Substitutions in a minibinder against a phasin domain-containing protein

The target was a phasin domain-containing protein from Alphaproteobacteria.

Target sequence: MNQQFEAVQKFGKDSFDATVKALDVASTGTKAIVVETADYAKKSFDQNAATFEKLAGAKSLDQAIQIQSDYFKSAYEGFVAHATKSRELYTKLVQDSFAPYGFLRSAAEAAVAPTKSAARAK

Starting binder: DDDDDELEEFIRIIRRIIRIFRALMDRLNDLLRDLVDDIDADGFDDNLELIFDLIFAIFGLVSFVQAFMFNGWRILIRHIIRRDDDDDDHDDN

Computed backbone of the complex, before any changes:
Amino acid sequence: MNQQFEAVQKFGKDSFDATVKALDVASTGTKAIVVETADYAKKSFDQNAATFEKLAGAKSLDQAIQIQSDYFKSAYEGFVAHATKSRELYTKLVQDSFAPYGFLRSAAEAAVAPTKSAARAK
Amino acid sequence: DDDDDELEEFIRIIRRIIRIFRALMDRLNDLLRDLVDDIDADGFDDNLELIFDLIFAIFGLVSFVQAFMFNGWRILIRHIIRRDDDDDDHDDN
């Protein structure tokens, strides 16, 4: 009786703690994605402004073409880096959001394994 | 020479606009980072609308600046092409 009541109380506390942790992890992960997105936006602005300065000094059409080609190469590399970092942050967010509920699997295994063993034992 | 003076004034104006936009971009990023760092999980949910409003403002500013800068690039390149056409006109064939 007391052991069953304490198990129910522990399960309720563990579930509440896991939910609080999952909310904290989701918030932290979402914040990281927001910050990464804002950082990429600023880098994109800085690259555009730097390219304008280079074009302002260009003396020939060949120089202007090279400056624009270099900009698009750098912009592509910046986008790939942003997409890669965003994928990493999203993957981490998903993985970390489910980690606090690991006790549910352990509790289910304990509840099923002893019962199955007892049922088969004659 | 007069074309060079007009181009230099155009460049000066755009540099001033770029400085204003960089300051605004930095301010928006600082506000967003301060908001995100200062709130906990519960406060994050309560402030989601403000966070997304700041993100929209940042990307809106970037989009406007990129469109503005592409027009500036077009003007610079047109000036470069006109200068190249004048040089070709002086070449003897």

All structures were predicted, and every outcome was computed from their interfaces rather than measured.

1. The first mutant changed the binder's aspartate 26 to histidine and phenylalanine 44 to leucine. Asp26 had formed a salt bridge with target Lys42, and Phe44, in a loop, had rested on target Ser27, Thr30 and Lys31. Predicted affinity stayed about level, so the starting design was kept. His26 lay against Lys42 and Leu44 reached only Ser27, suggesting that neither the bridge nor the ring was essential.

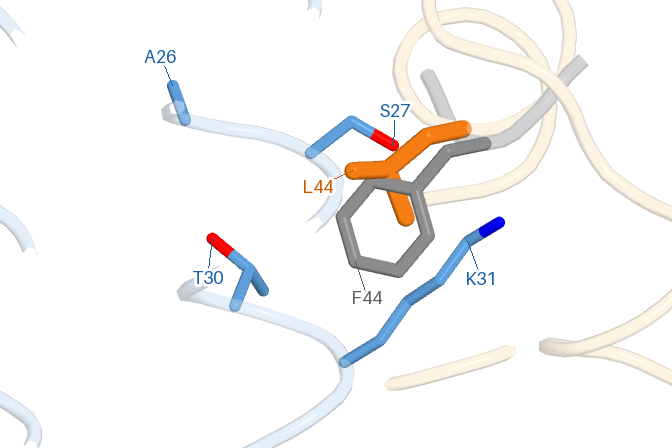
Phenylalanine 44 to leucine near target Ser27, Thr30 and Lys31, with the old side chain gray, the new one orange and target residues blue. These views use one predicted model apiece and draw its polar contacts as dashes; the discussion ignores those that don't recur across predictions.

2. Next came isoleucine 18 to arginine and phenylalanine 70 to tyrosine. Ile18, on the first helix, had touched target Ala49 and Phe52, while Phe70 had no consistent partner. The modelled grip loosened, and the pair was dropped. The mutant could not be placed reliably. A long, charged side chain may suit that nonpolar patch poorly, though Tyr70 could also have contributed.

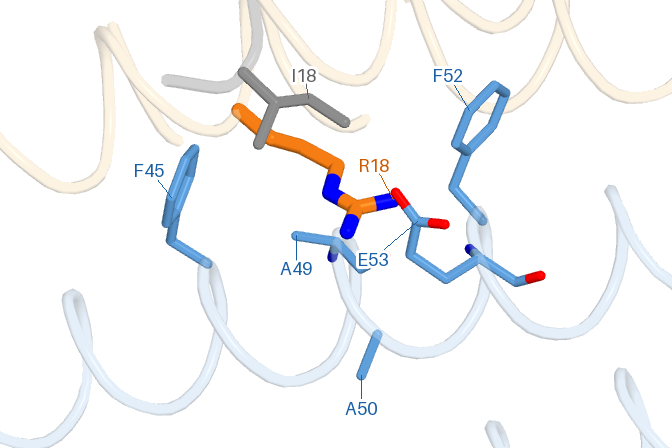
Isoleucine 18 to arginine, overlaid on the earlier pose, near target Phe45, Ala49 and Phe52.

3. This mutant took arginine 33 to tyrosine and tryptophan 73 to serine. Arg33 had paired with target Asp39, and Trp73, on the second helix, had covered target Thr51, Leu55 and Tyr71. Predicted binding held steady, and neither was adopted. Tyr33 hydrogen-bonded to Asp39 and touched target Val35 and Ala38, while Ser73 hydrogen-bonded to target Gln68. These contacts may have offset the lost tryptophan packing.

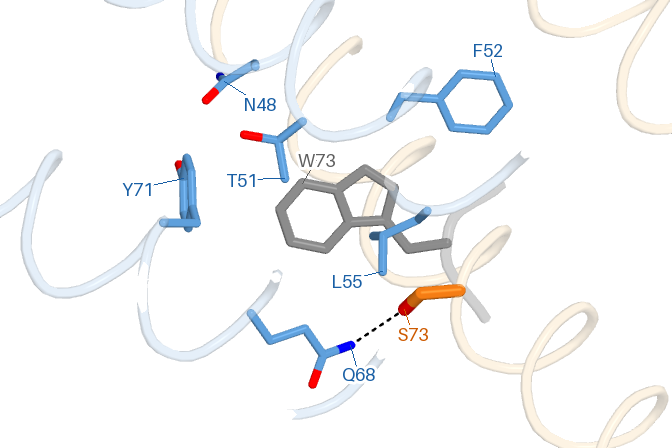
Tryptophan 73 to serine near target Thr51, Leu55, Gln68 and Tyr71.

4. Phenylalanine 44 to serine was combined with phenylalanine 59 to leucine. Phe44 had contacted target Ser27, Thr30 and Lys31, and Phe59 target Thr37 and Ala41. Predicted affinity was about equal, leaving the starting design in place. Ser44 made no lasting contact and Leu59 kept only Thr37. Two backbone hydrogen bonds to Lys31 gave way to a salt bridge from binder Asp40, so this end seemed adaptable.

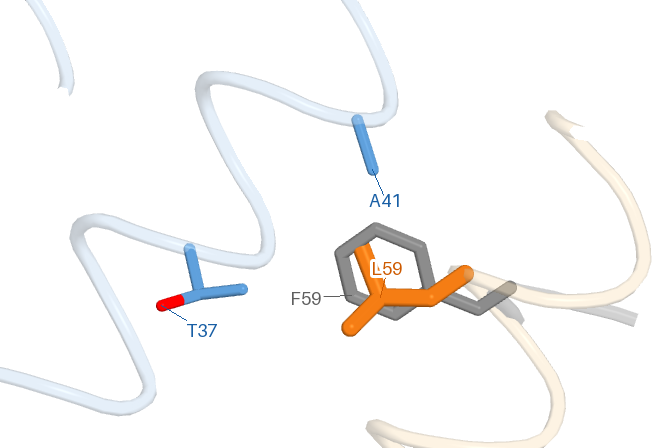
Phenylalanine 59 to leucine beside target Thr37 and Ala41.

5. The substitutions here were arginine 22 to histidine and aspartate 84 to isoleucine. Arg22 had lain on target Phe45 and salt-bridged to target Asp46, whereas Asp84 only grazed target Ser60 and Leu61. The predicted hold weakened, and both were discarded. No dependable pose emerged. Histidine is shorter and mostly neutral, so losing the bridge is a plausible cause, although it was not tested alone.

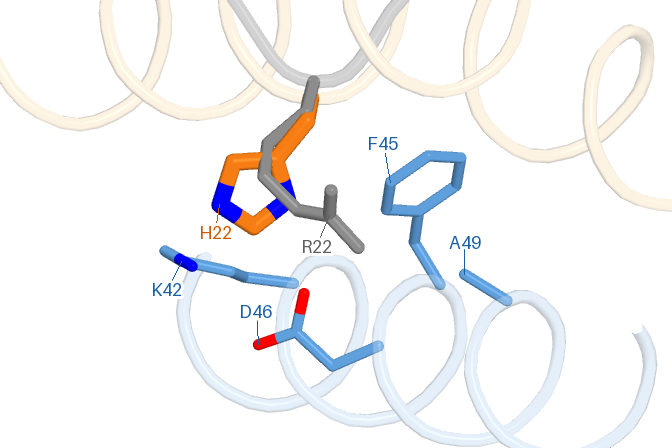
Arginine 22 to histidine near target Lys42, Phe45 and Asp46.

6. This mutant changed methionine 25 to leucine and valine 36 to isoleucine. Met25 had no regular contact, while Val36 touched target Lys31 and hydrogen-bonded to it through the backbone. Predicted binding improved, making this the best design so far. Leu25 settled on target Lys42 and Phe45, and Ile36 kept its contacts and added target Val34. Either could have helped by filling space with nonpolar surface.

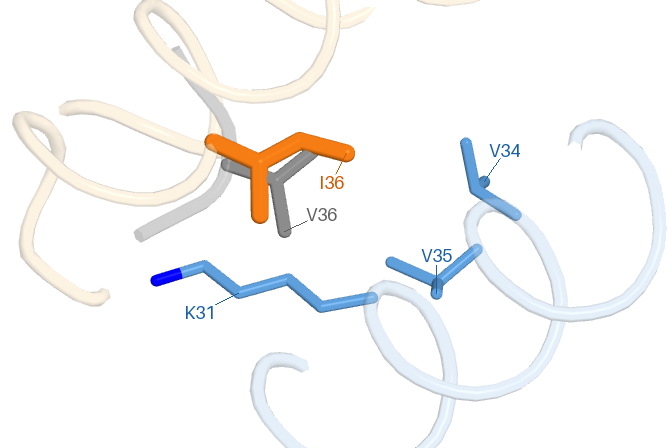
Valine 36 to isoleucine beside target Lys31, Val34 and Val35.

7. Three substitutions came together: aspartate 1 to serine, isoleucine 39 to alanine and glutamine 66 to asparagine. Asp1 had no stable contact, Ile39 made a backbone hydrogen bond to target Lys31, and Gln66 brushed target Asn48 and Tyr71. Predicted affinity rose, and all three were carried forward. Ser1 remained unengaged and Ala39 only skimmed Lys31, but Asn66 hydrogen-bonded to target Ser44 and Asn48. The shorter amide was the likeliest contributor.

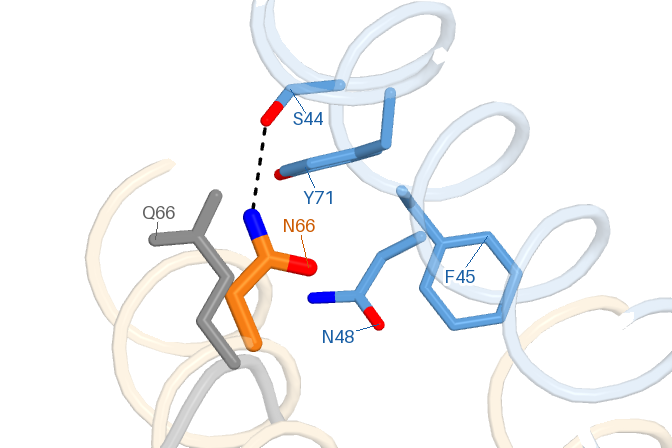
Glutamine 66 to asparagine near target Ser44, Asn48 and Tyr71.

8. Valine 65 to alanine was paired with isoleucine 80 to leucine. Val65 had sat on target Phe45, and Ile80 on target Ser60 and Leu61. The modelled grip tightened, giving a new best design so far. Ala65 still touched Phe45, and Leu80 lay along the target's loop at Ala58, Lys59 and Ser60. Binder Met69 shifted from target Phe52 toward Phe45 and Ala49, perhaps using room left by the alanine.

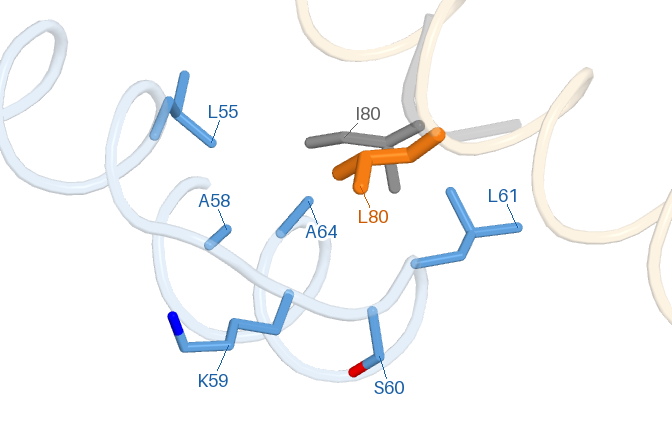
Isoleucine 80 to leucine near target Ala58, Lys59, Ser60 and Leu61.

9. Next were isoleucine 51 to methionine and methionine 69 to glutamate. Ile51 had touched target Lys31 and Val34, and Met69 target Phe45, Asn48 and Ala49. Predicted binding deteriorated sharply, and the mutant was set aside. Met51 lost Val34. Glu69 hydrogen-bonded to the Ala49 backbone but left Phe45, and binder Asn66 lost its bonds to Asn48. Burying a carboxylate in this largely nonpolar spot was probably costly.

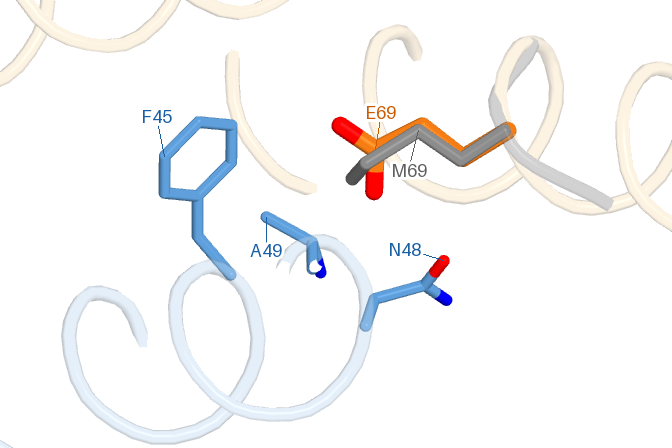
Methionine 69 to glutamate near target Phe45, Asn48 and Ala49.

10. This mutant took leucine 32 to methionine and isoleucine 55 to histidine. Both had contacted target Val34, with Ile55 also reaching target Thr37 and Ala38. Predicted affinity fell, so neither was kept. Met32 retained Val34, but His55 lost Ala38, and binder Ile51 came off Val34. A polar ring may fit these small side chains less well than isoleucine.

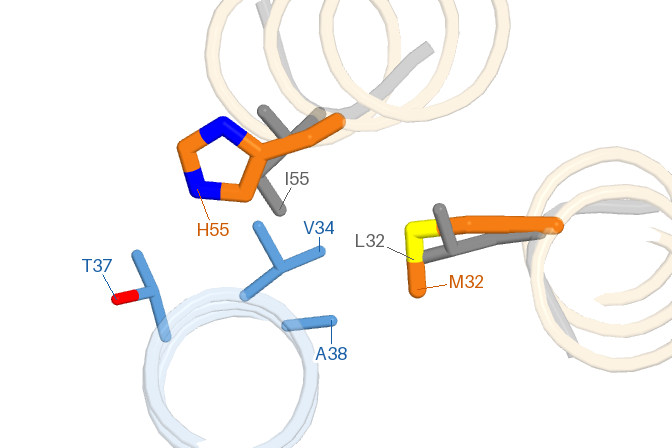
Isoleucine 55 to histidine and leucine 32 to methionine around target Val34, Thr37 and Ala38.

11. Aspartate 26 to valine came with asparagine 29 to leucine. Asp26 had bridged to target Lys42, while Asn29 lightly touched that lysine and target Ala38. The computed grip neither tightened nor loosened, and the best design so far stood. Val26 lost contact, while Leu29 packed against both residues. The bridge again looked dispensable, though the leucine may have compensated.

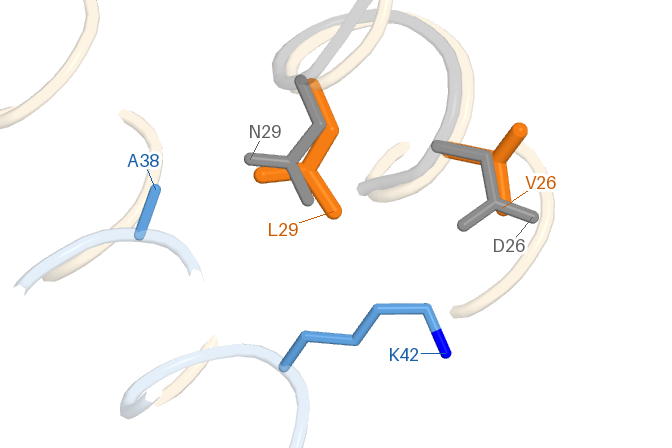
Asparagine 29 to leucine and aspartate 26 to valine near target Ala38 and Lys42.

12. Here methionine 69 to leucine joined tryptophan 73 to glutamine. Met69 had touched target Phe45, Asn48 and Ala49. Trp73 had hydrogen-bonded to Asn48 and spread across target Thr51, Phe52, Leu55, Gln68, Tyr71 and Phe72. Predicted binding held steady, and the pair was not retained. Leu69 preserved the methionine's contacts and added Phe52. Gln73 kept some packing and hydrogen-bonded to Asn48 and Gln68, apparently enough to replace the ring.

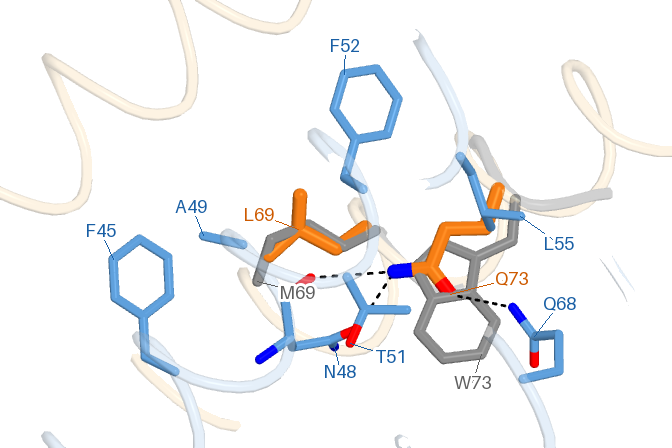
Tryptophan 73 to glutamine and methionine 69 to leucine near target Phe45, Asn48, Phe52 and Gln68.

13. This mutant changed isoleucine 18 to serine and valine 62 to alanine. Ile18 had rested on target Phe52, and Val62 on target Ala41 and Phe45. Predicted affinity was essentially unchanged, and both were left behind. Ser18 made only glancing contacts and Ala62 kept Ala41, while binder Ile11 picked up Phe52. If position 18 caused the loss in mutant 2, arginine's bulk or charge probably mattered more than the missing isoleucine.

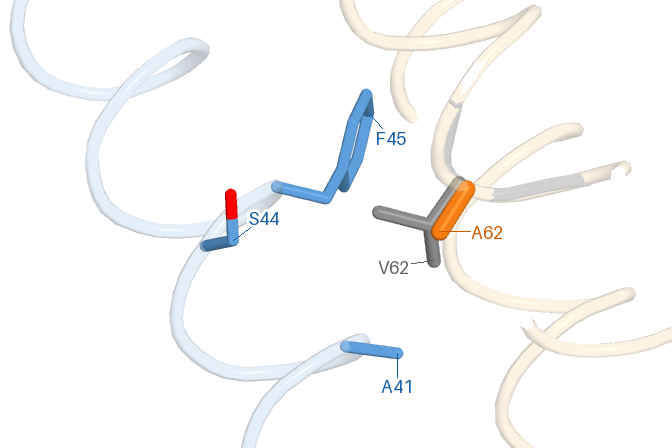
Valine 62 to alanine near target Ala41, Ser44 and Phe45.

14. Phenylalanine 59 to tyrosine, asparagine 66 to threonine and leucine 80 to glutamate were made together. Phe59 by now lacked a steady partner, Asn66 bonded to target Ser44 and Asn48, and Leu80 lined the target's loop. The modelled grip loosened greatly, and all were dropped. Tyr59 reached target Thr37 and His82, Thr66 kept only a bond to Asn48, and Glu80 moved to target Leu61. Reduced hydrogen bonding and a charge beside leucine could both have hurt.

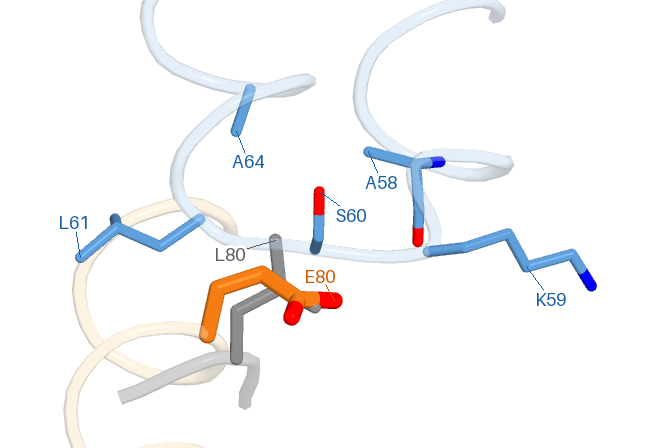
Leucine 80 to glutamate near target Ala58, Lys59, Ser60 and Leu61.

15. Isoleucine 36 to tyrosine was paired with asparagine 66 to leucine. Ile36 had leaned on target Lys31, and Asn66 had its bonds to target Ser44 and Asn48. Predicted binding deteriorated heavily, so the best design so far stayed. Tyr36 still touched Lys31, but Leu66, whose side chain cannot hydrogen-bond, hardly reached target Asn48 and Tyr71. That seemed the likelier cause, though tyrosine's bulk could have added to it.

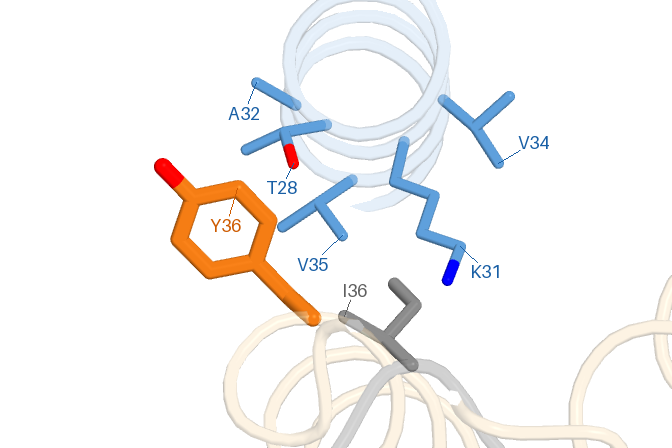
Isoleucine 36 to tyrosine near target Lys31, Val34 and Val35.

16. The next substitutions were alanine 65 to leucine and asparagine 66 to arginine. Ala65 had touched target Phe45, next to Asn66 on target Ser44 and Asn48. Predicted affinity dropped steeply, and neither was kept. Leu65 extended to Asn48 and target Ala49, while Arg66 bonded to target Tyr71 instead of the asparagine's partners. Lost hydrogen bonds, crowding or both may have been responsible.

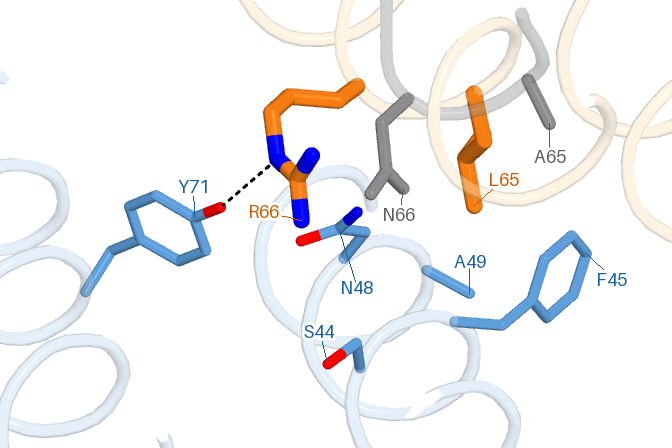
Asparagine 66 to arginine and alanine 65 to leucine near target Ser44, Phe45, Asn48 and Tyr71.

17. This mutant took isoleucine 14 to threonine and phenylalanine 59 to valine. Ile14 had contacted target Phe52, while Phe59 had no consistent contact. The predicted grip tightened, and both were kept. Thr14 stayed on Phe52, now joined by binder Phe10, and Val59 just brushed target Thr37. These small contact changes did not clearly explain the gain.

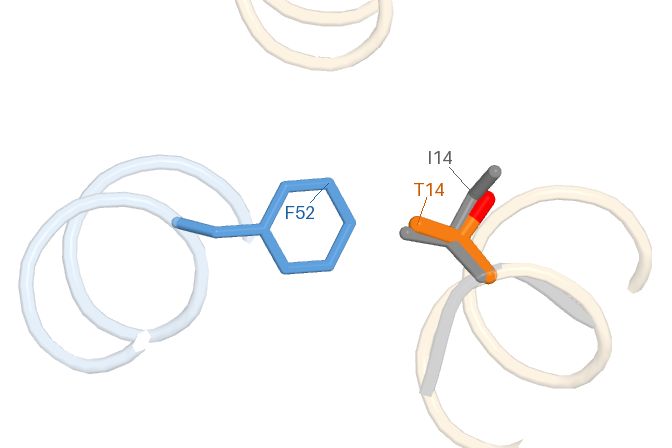
Isoleucine 14 to threonine beside target Phe52.

Mutant 17 was the best overall, combining its substitutions with those of mutants 6, 7 and 8. It had a confidently modelled interface and was predicted to bind far better than the starting design.

Final binder: SDDDDELEEFIRITRRIIRIFRALLDRLNDLLRDLIDDADADGFDDNLELIFDLIFAIVGLVSFANAFMFNGWRILIRHLIRRDDDDDDHDDN

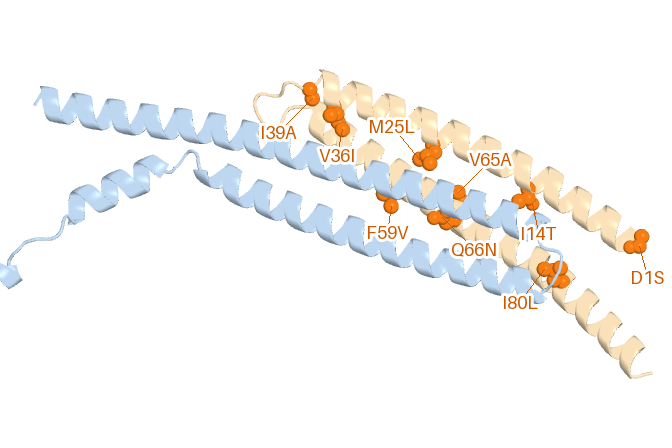
The final complex, with the target pale blue, the binder pale orange and side chains that differ from the start as orange spheres.

The predictions favored two binder helices laying mostly nonpolar side chains along the target. Target Phe45 was covered by binder Phe21, Arg22, Leu25, Val62, Ala65 and Met69, and target Phe52 by binder Phe10, Thr14, Ile18, Trp73 and Leu76. At the ends, aliphatic residues were favored at binder positions 32, 51 and 55 around target Val34, and leucine at 80 against the target's loop.

Among polar contacts, the strongest case was for binder Asn66 against target Ser44 and Asn48, since every mutant replacing it fared far worse. Binder Arg22, paired with target Asp46, also looked worth keeping. Binder positions 26, 44 and 73 were forgiving, 62 and 65 accepted alanine, and 59 needed no ring.

The predictions disfavored mutants carrying arginine at binder position 18, glutamate at 69 or 80, histidine at 22 or 55, tyrosine at 36 or leucine at 65. Each came with other substitutions, so these individual preferences remain inferences.